# Nanobody variants against a Thermococcus nucleotidyltransferase domain protein

The target is a polymerase beta nucleotidyltransferase domain-containing protein from Thermococcus: MESREVVRRIKNVIMKEFSKREVNVEEVLLFGSRARGDFREGSDWDVLVVISEDIDRKKYRELWYSVYRHVDVPLDLMIVSKEAFEKYVSSPGFIYYYAAREGVKI

The starting nanobody, numbered sequentially along its chain: EVQLVESGGGLVQPGGSLTLSCAASGFTFSRYDMAWYRQAPGKKRELVAGIFDEGDTFYMDSVKGRFTISRDNAKNSVYLQMNSLRAEDTAVYYCATLVYEKTYGLYRLTVLWGQGTLVTVSS

The predicted pose of the binder on its target:
Amino acid sequence: MESREVVRRIKNVIMKEFSKREVNVEEVLLFGSRARGDFREGSDWDVLVVISEDIDRKKYRELWYSVYRHVDVPLDLMIVSKEAFEKYVSSPGFIYYYAAREGVKI
Amino acid sequence: EVQLVESGGGLVQPGGSLTLSCAASGFTFSRYDMAWYRQAPGKKRELVAGIFDEGDTFYMDSVKGRFTISRDNAKNSVYLQMNSLRAEDTAVYYCATLVYEKTYGLYRLTVLWGQGTLVTVSS
């Protein structure tokens, strides 16, 4: 699986674009089929970014567009604050629960 | 059912101008961010410009200063004014609506597409 170049590019773009907009990244998790290895051609890259402090909708949209324009793959970019992540990560049935257990820290 | 119908594509000479239109239906247009994407032959679909529900805009570097996105909420329409066109702007242009969600603190965005309109920049 030659996913490591894609993963490195995704991580680098996220770190650069979030830093430019003064958003501190705690952790980046790849999850879903790309993390499990059961993906099909064209499957999304499911990525959860854990940030130190919550942001508003306008900042989220800016970050999404800035990352999207530098990434060549179908990216499903999700963003959550550390506070919300920690609050819900132990609750089965939430996406955080599965991202924390199935995800690959990148 | 969300419908996005693009129009205004055609053949134009380098340096020329063209206005694309997109008519939207099936959702509350004024509450959604809208965007234009394009796909050149053999290339992946790429974002060109976007406009937020409140009217703020953003552009890819390759089109900044040449293209202008706008919206008319009364007509449920979004527009792309393309000036100083170049051969590399040749592509199928897609109108898109951006579906934004925040649940339990999690931000996520989904893109819904139109059918596309062809722009050819050629002498």

All structures and binding effects here are computed, not measured.

## Round 1

In the binder's CDR3, Y104 rests on target Y88 and F94, and L109 on target Y60 and W64. What follows from Y to K at position 104 and L to V at position 109?

Predicted binding is essentially unchanged, and the starting design remains the incumbent. Both replacements keep the packing and the backbone hydrogen bonds, to target Y96 and Y60 respectively. Lysine's long hydrocarbon stem may stand in for the ring.

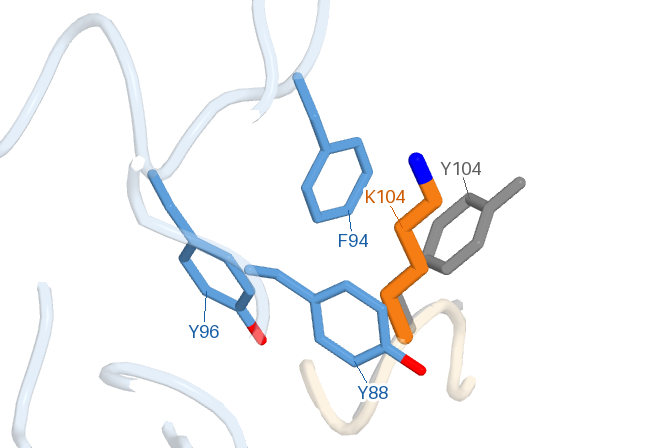
Y to K at position 104 (old side chain gray, new orange), with target Y88, F94 and Y96 in blue. Throughout, dashed lines are the polar contacts of just the one model drawn; the description keeps to bonds found in a majority of the models.

## Round 2

Binder F52, in CDR2, lies against target R61 and Y65, and L109 against target Y60 and W64. How do F to T at position 52 and L to F at position 109 fare?

The pair is predicted to be neutral and is not kept. T52 loses target Y65, while F109 gains target R61, so the changes may offset each other.

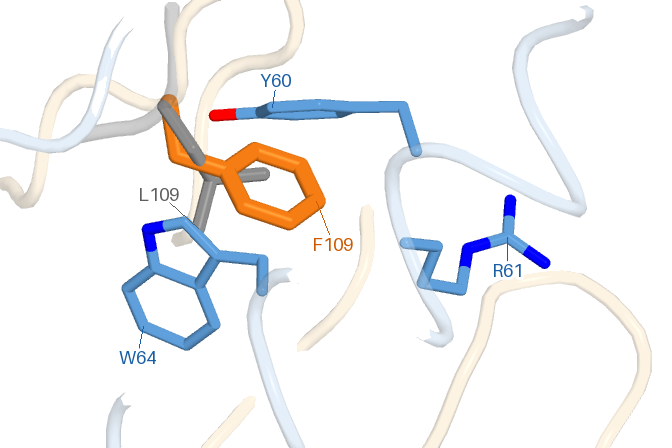
L to F at position 109, with target Y60, R61 and W64.

## Round 3

Binder L106 touches target M78, I95 and Y96, while Y107 lies along target I55, D56, R57 and Y60. What about L to D at position 106 and Y to D at position 107?

The variant ranks far lower, with no reliable bound structure. Adjacent carboxylates are probably costly to strip of water and too small to replace the lost packing.

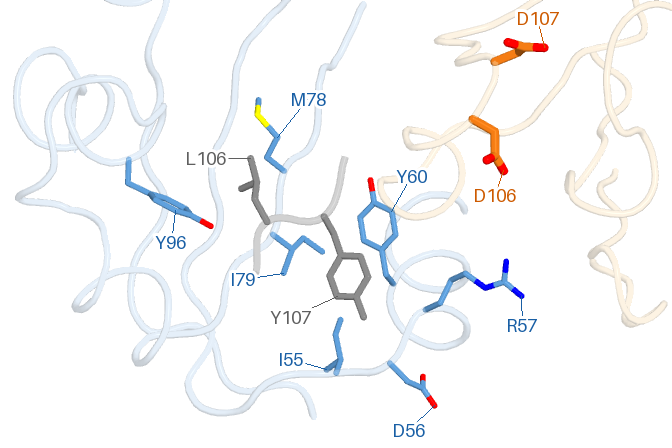
Aspartates at positions 106 and 107, overlaid on the incumbent's pose beside target I55, Y60, M78 and Y96.

## Round 4

Binder D53 forms salt bridges with target R57 and R61, and Y100 contacts target R57 and Y60. Binder G105 grazes the target, and V111 makes no lasting contact. What comes of D to T at position 53, Y to S at position 100, G to S at position 105 and V to K at position 111?

Predicted binding is greatly reduced, and the binder cannot be placed with confidence. Lost charge pairing, lost aromatic contact or a less flexible loop could each contribute.

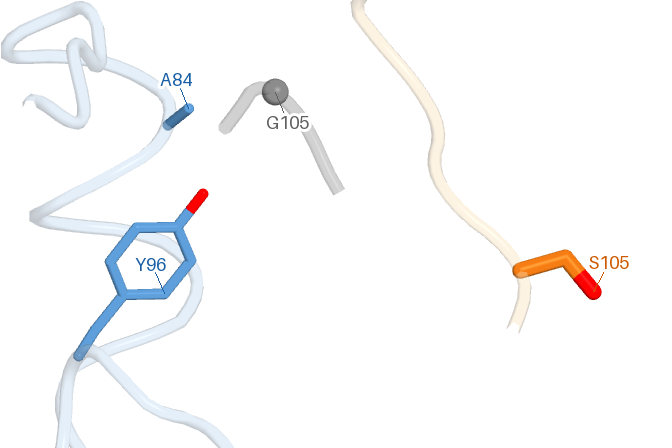
G to S at position 105, overlaid on the incumbent's pose near target A84 and Y96.

## Round 5

Binder D33, in CDR1, pairs with target R61, and Y104 meets target Y88 and F94. What happens with D to F at position 33 and Y to W at position 104?

The combination is predicted to be highly damaging and yields no trustworthy complex. Removing an acid beside an arginine is a plausible cause, though tryptophan's bulk may also matter.

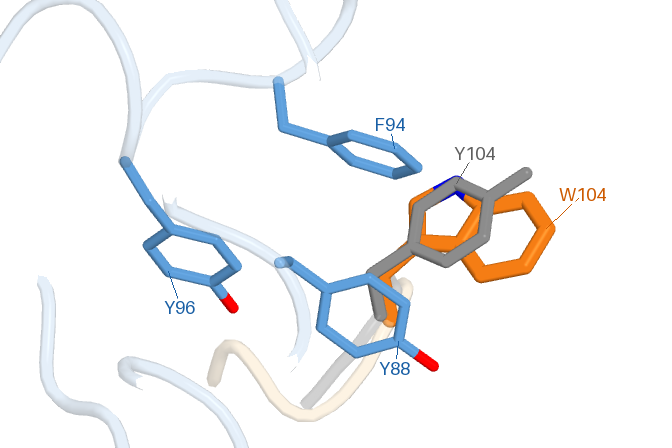
Y to W at position 104, with target Y88, F94 and Y96.

## Round 6

Binder D33, F52 and F58 together cover target R61 and Y65, and Y107 lies by target I55 and Y60. How does the design respond to D to S at position 33, F to R at position 52, F to I at position 58 and Y to E at position 107?

It ranks far worse, and its placement is uncertain. Losing three aromatic rings and a salt bridge probably removes too much of the interface, but no single mutation can be blamed.

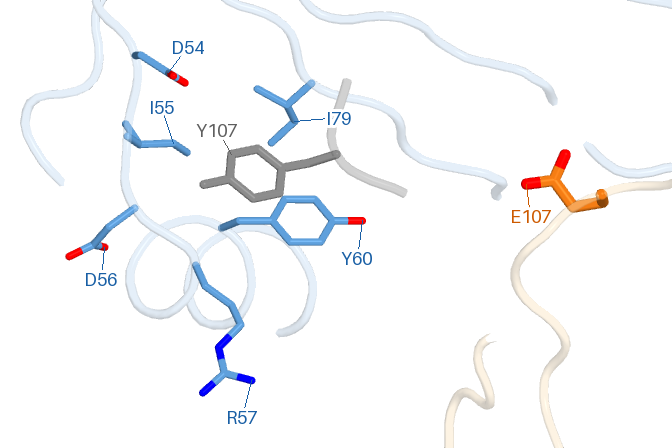
Y to E at position 107, overlaid on the incumbent's pose near target I55, D56, R57 and Y60.

## Round 7

Binder F52 touches target R61 and Y65, Y100 target R57 and Y60, Y104 target Y88 and F94, and L109 target Y60 and W64. What results from F to D at position 52, Y to R at position 100, Y to L at position 104 and L to I at position 109?

The set is predicted to be strongly deleterious, leaving no dependable structure to inspect. Aromatic losses may again add up, and R100 might repel target R57.

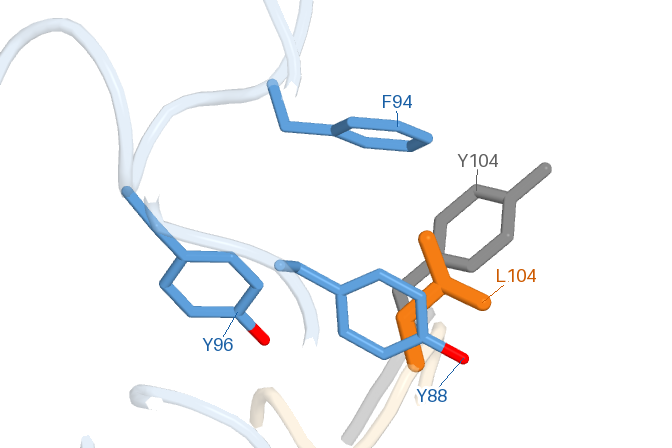
Y to L at position 104, with target Y88, F94 and Y96.

## Round 8

Binder D53 bridges target R57 and R61, while Y104 sits on target Y88 and F94. What do D to T at position 53 and Y to T at position 104 do?

Predicted binding is reduced. T104 keeps the tyrosine's partners, but T53 only brushes target R61, making the lost salt bridges the likelier cause.

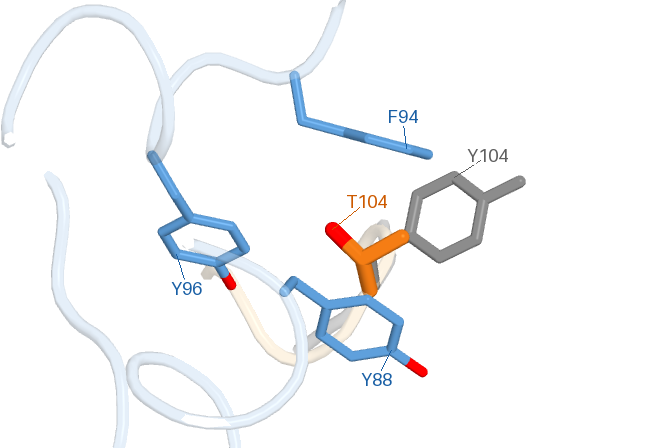
Y to T at position 104, with target Y88, F94 and Y96.

## Round 9

Binder R31 has no stable partner, whereas Y104 contacts target Y88 and F94. How do R to S at position 31 and Y to F at position 104 compare with the incumbent?

They are predicted to be tolerated without gain, so the incumbent stays. S31 remains unengaged and F104 preserves the contacts, suggesting that the hydroxyl is dispensable.

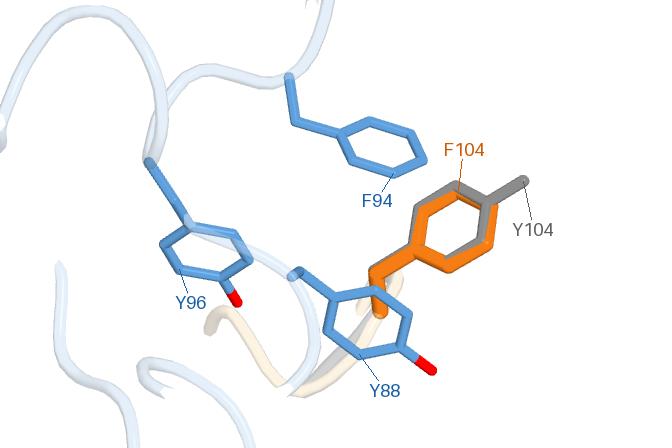
Y to F at position 104, with target Y88, F94 and Y96.

## Round 10

Binder T103 skims target Y96, and L109 leans on target Y60 and W64. What about T to I at position 103 with L to F at position 109?

This variant ranks lower. Both positions keep their partners, so the contacts do not explain the drop.

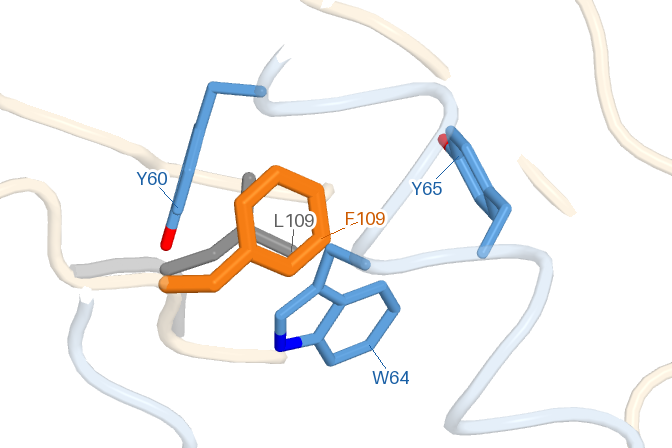
L to F at position 109, with target Y60, W64 and Y65.

## Round 11

Binder F52 and L98 both touch target Y65, Y107 lies along target I55 to R57 and Y60, and R108 pairs with target D76. What follows from F to R at position 52, L to I at position 98, Y to W at position 107 and R to S at position 108?

Predicted binding is greatly improved, and this variant becomes the incumbent. W107 keeps hydrogen bonds to the backbone of target I55 and I79 and adds packing against I79, while I98 still meets target Y65. The larger ring may fill its site better, though it is not tested alone. The gain comes even though R52 sits near the like charge of target R61 and S108 gives up the salt bridge.

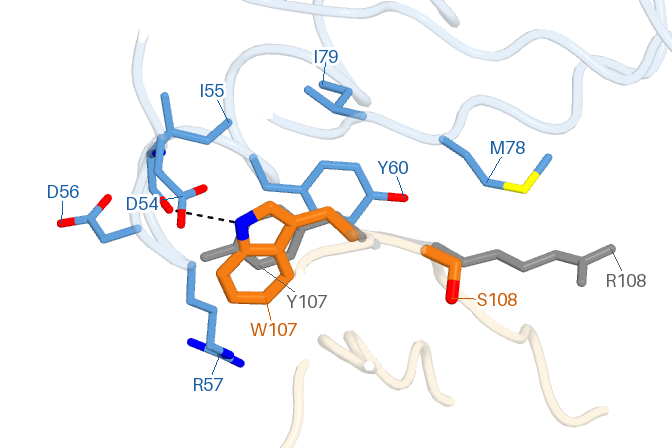
Y to W at position 107 and R to S at position 108, with target I55, Y60, M78 and I79.

## Round 12

Binder L106 now rests on target M78 and Y96, and L109 on target Y60 and W64. How do L to D at position 106 and L to F at position 109 fare?

They rank far worse. D106 gains a hydrogen bond to target Y96 but leaves M78, and F109 trades target Y60 for Y68 and D76. Earlier F109 variants suffer less or not at all, which points toward the charge in a nonpolar site.

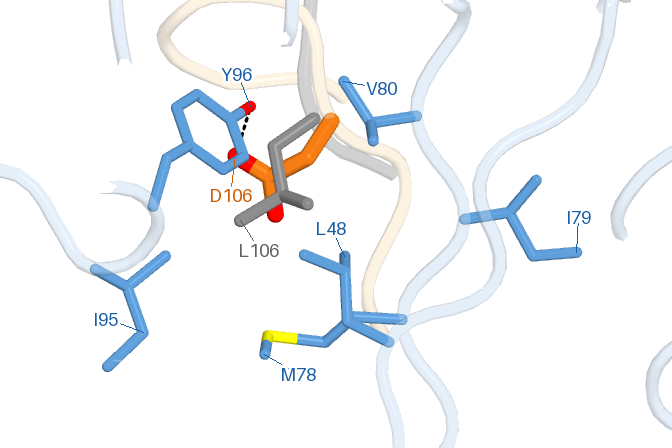
L to D at position 106, with target M78, V80, I95 and Y96.

## Round 13

Binder R52 lies against target R61 and Y65, and S108 grazes target Y60, L77 and M78. What happens with R to F at position 52 and S to R at position 108?

The pair is predicted to be beneficial and is carried forward. R108 regains target D76 and M78, and binder D53 again pairs with target R57. Restored salt bridges and relief of repulsion at target R61 may both help.

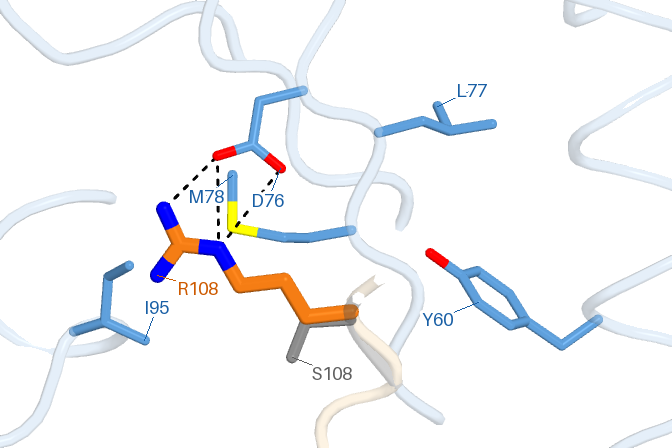
S to R at position 108, with target Y60, D76, L77 and M78.

## Round 14

Binder E54 forms a salt bridge with target R61, and Y104 touches target Y88 and F94. What comes of E to R at position 54 and Y to F at position 104?

The design ranks lower. R54 finds no steady partner, and binder D53 loses target R57. Since F104 keeps its contacts, the charge reversal is probably responsible.

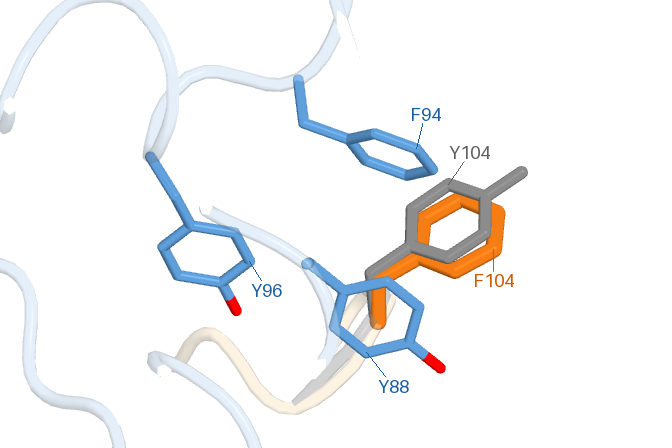
Y to F at position 104, beside target Y88, F94 and Y96.

## Round 15

Besides their packing, binder Y104 and L109 make backbone hydrogen bonds to target Y96 and Y60. What do Y to P at position 104 and L to I at position 109 do?

Predicted binding is sharply reduced. Both positions keep their contacts, and only binder W107's packing on target I79 disappears, which explains little. Proline or the β-branched isoleucine might strain the loop.

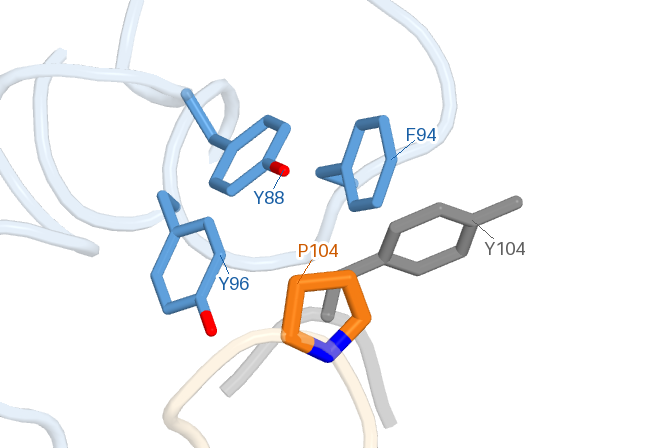
Y to P at position 104, with target Y88, F94 and Y96.

## Round 16

Binder F58 contacts target Y65, and Y104 target Y88 and F94. What results from F to W at position 58 and Y to F at position 104?

The mutations are predicted to be advantageous, giving a new incumbent. W58 spans target Y65, Y68 and R69 along a helix. That broader coverage probably explains the gain, as F104 adds no partners.

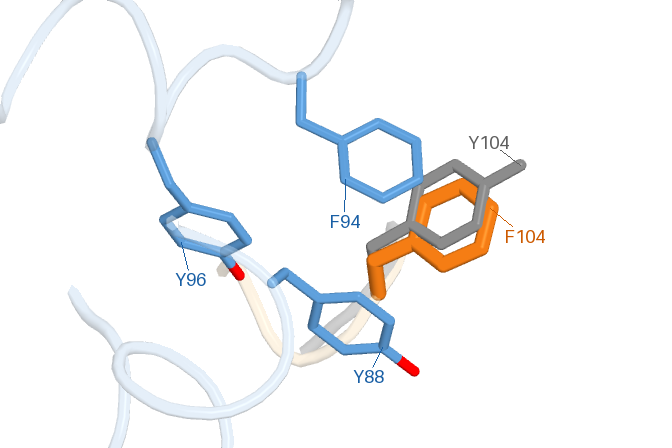
Y to F at position 104, near target Y88, F94 and Y96.

## Round 17

Binder F52 and E54 engage target R61, Y59's backbone bonds to target R69, and W107 nestles among target I55, D56, R57, Y60 and I79. What about F to Y at position 52, E to W at position 54, Y to R at position 59 and W to K at position 107?

The variant ranks far lower. Y52 and W54 lose target R61, and R59 disengages. K107 gains a salt bridge with target D54 but packs less widely, so the new charge pair apparently cannot cover the combined losses.

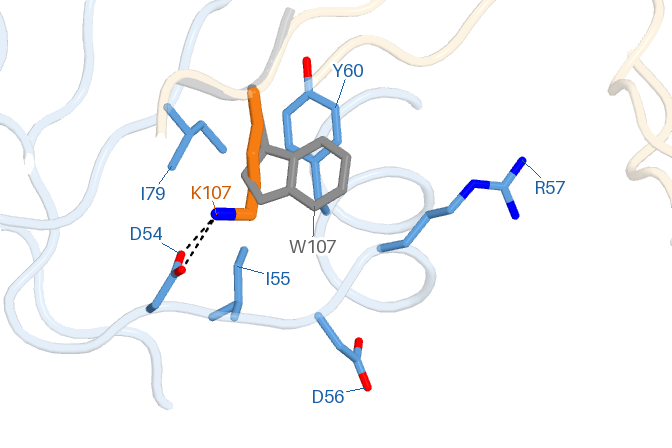
W to K at position 107, with target D54, I55, Y60 and I79.

## What the predictions favor

The best design, from round 16, carries W58, I98, F104 and W107 and ranks far higher than the start: EVQLVESGGGLVQPGGSLTLSCAASGFTFSRYDMAWYRQAPGKKRELVAGIFDEGDTWYMDSVKGRFTISRDNAKNSVYLQMNSLRAEDTAVYYCATIVYEKTFGLWRLTVLWGQGTLVTVSS

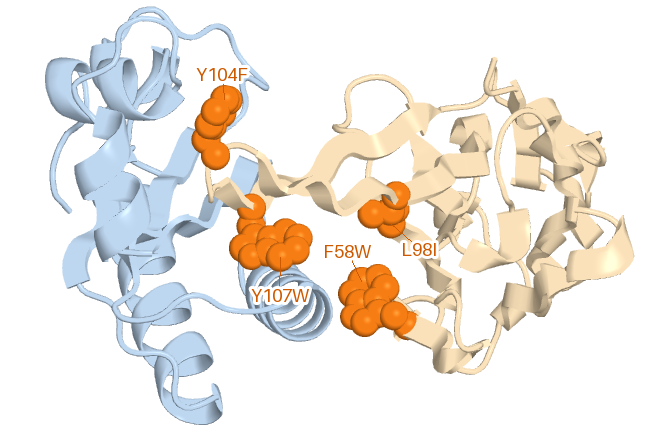
The final complex, with the target pale blue, the binder pale orange and side chains that differ from the start as orange spheres.

The predictions favor a CDR3 rich in nonpolar surface: tryptophan at 107 against target I55, Y60 and I79, leucine at 106 on target M78 and Y96, and Y100 and L109 around target Y60. Arginine at 108 complements target D76. Position 104 accepts tyrosine, phenylalanine or lysine, perhaps because its hydrogen bond uses the backbone.

Elsewhere, they favor acids at binder positions 33, 53 and 54 facing target R57 and R61, with phenylalanine at 52 and tryptophan at 58 covering the helix around target Y65.

They disfavor removing those acids, placing charges at 106 or 107, putting proline at 104, and stripping several aromatic rings at once. Each of these preferences is inferred from mutations made in combination.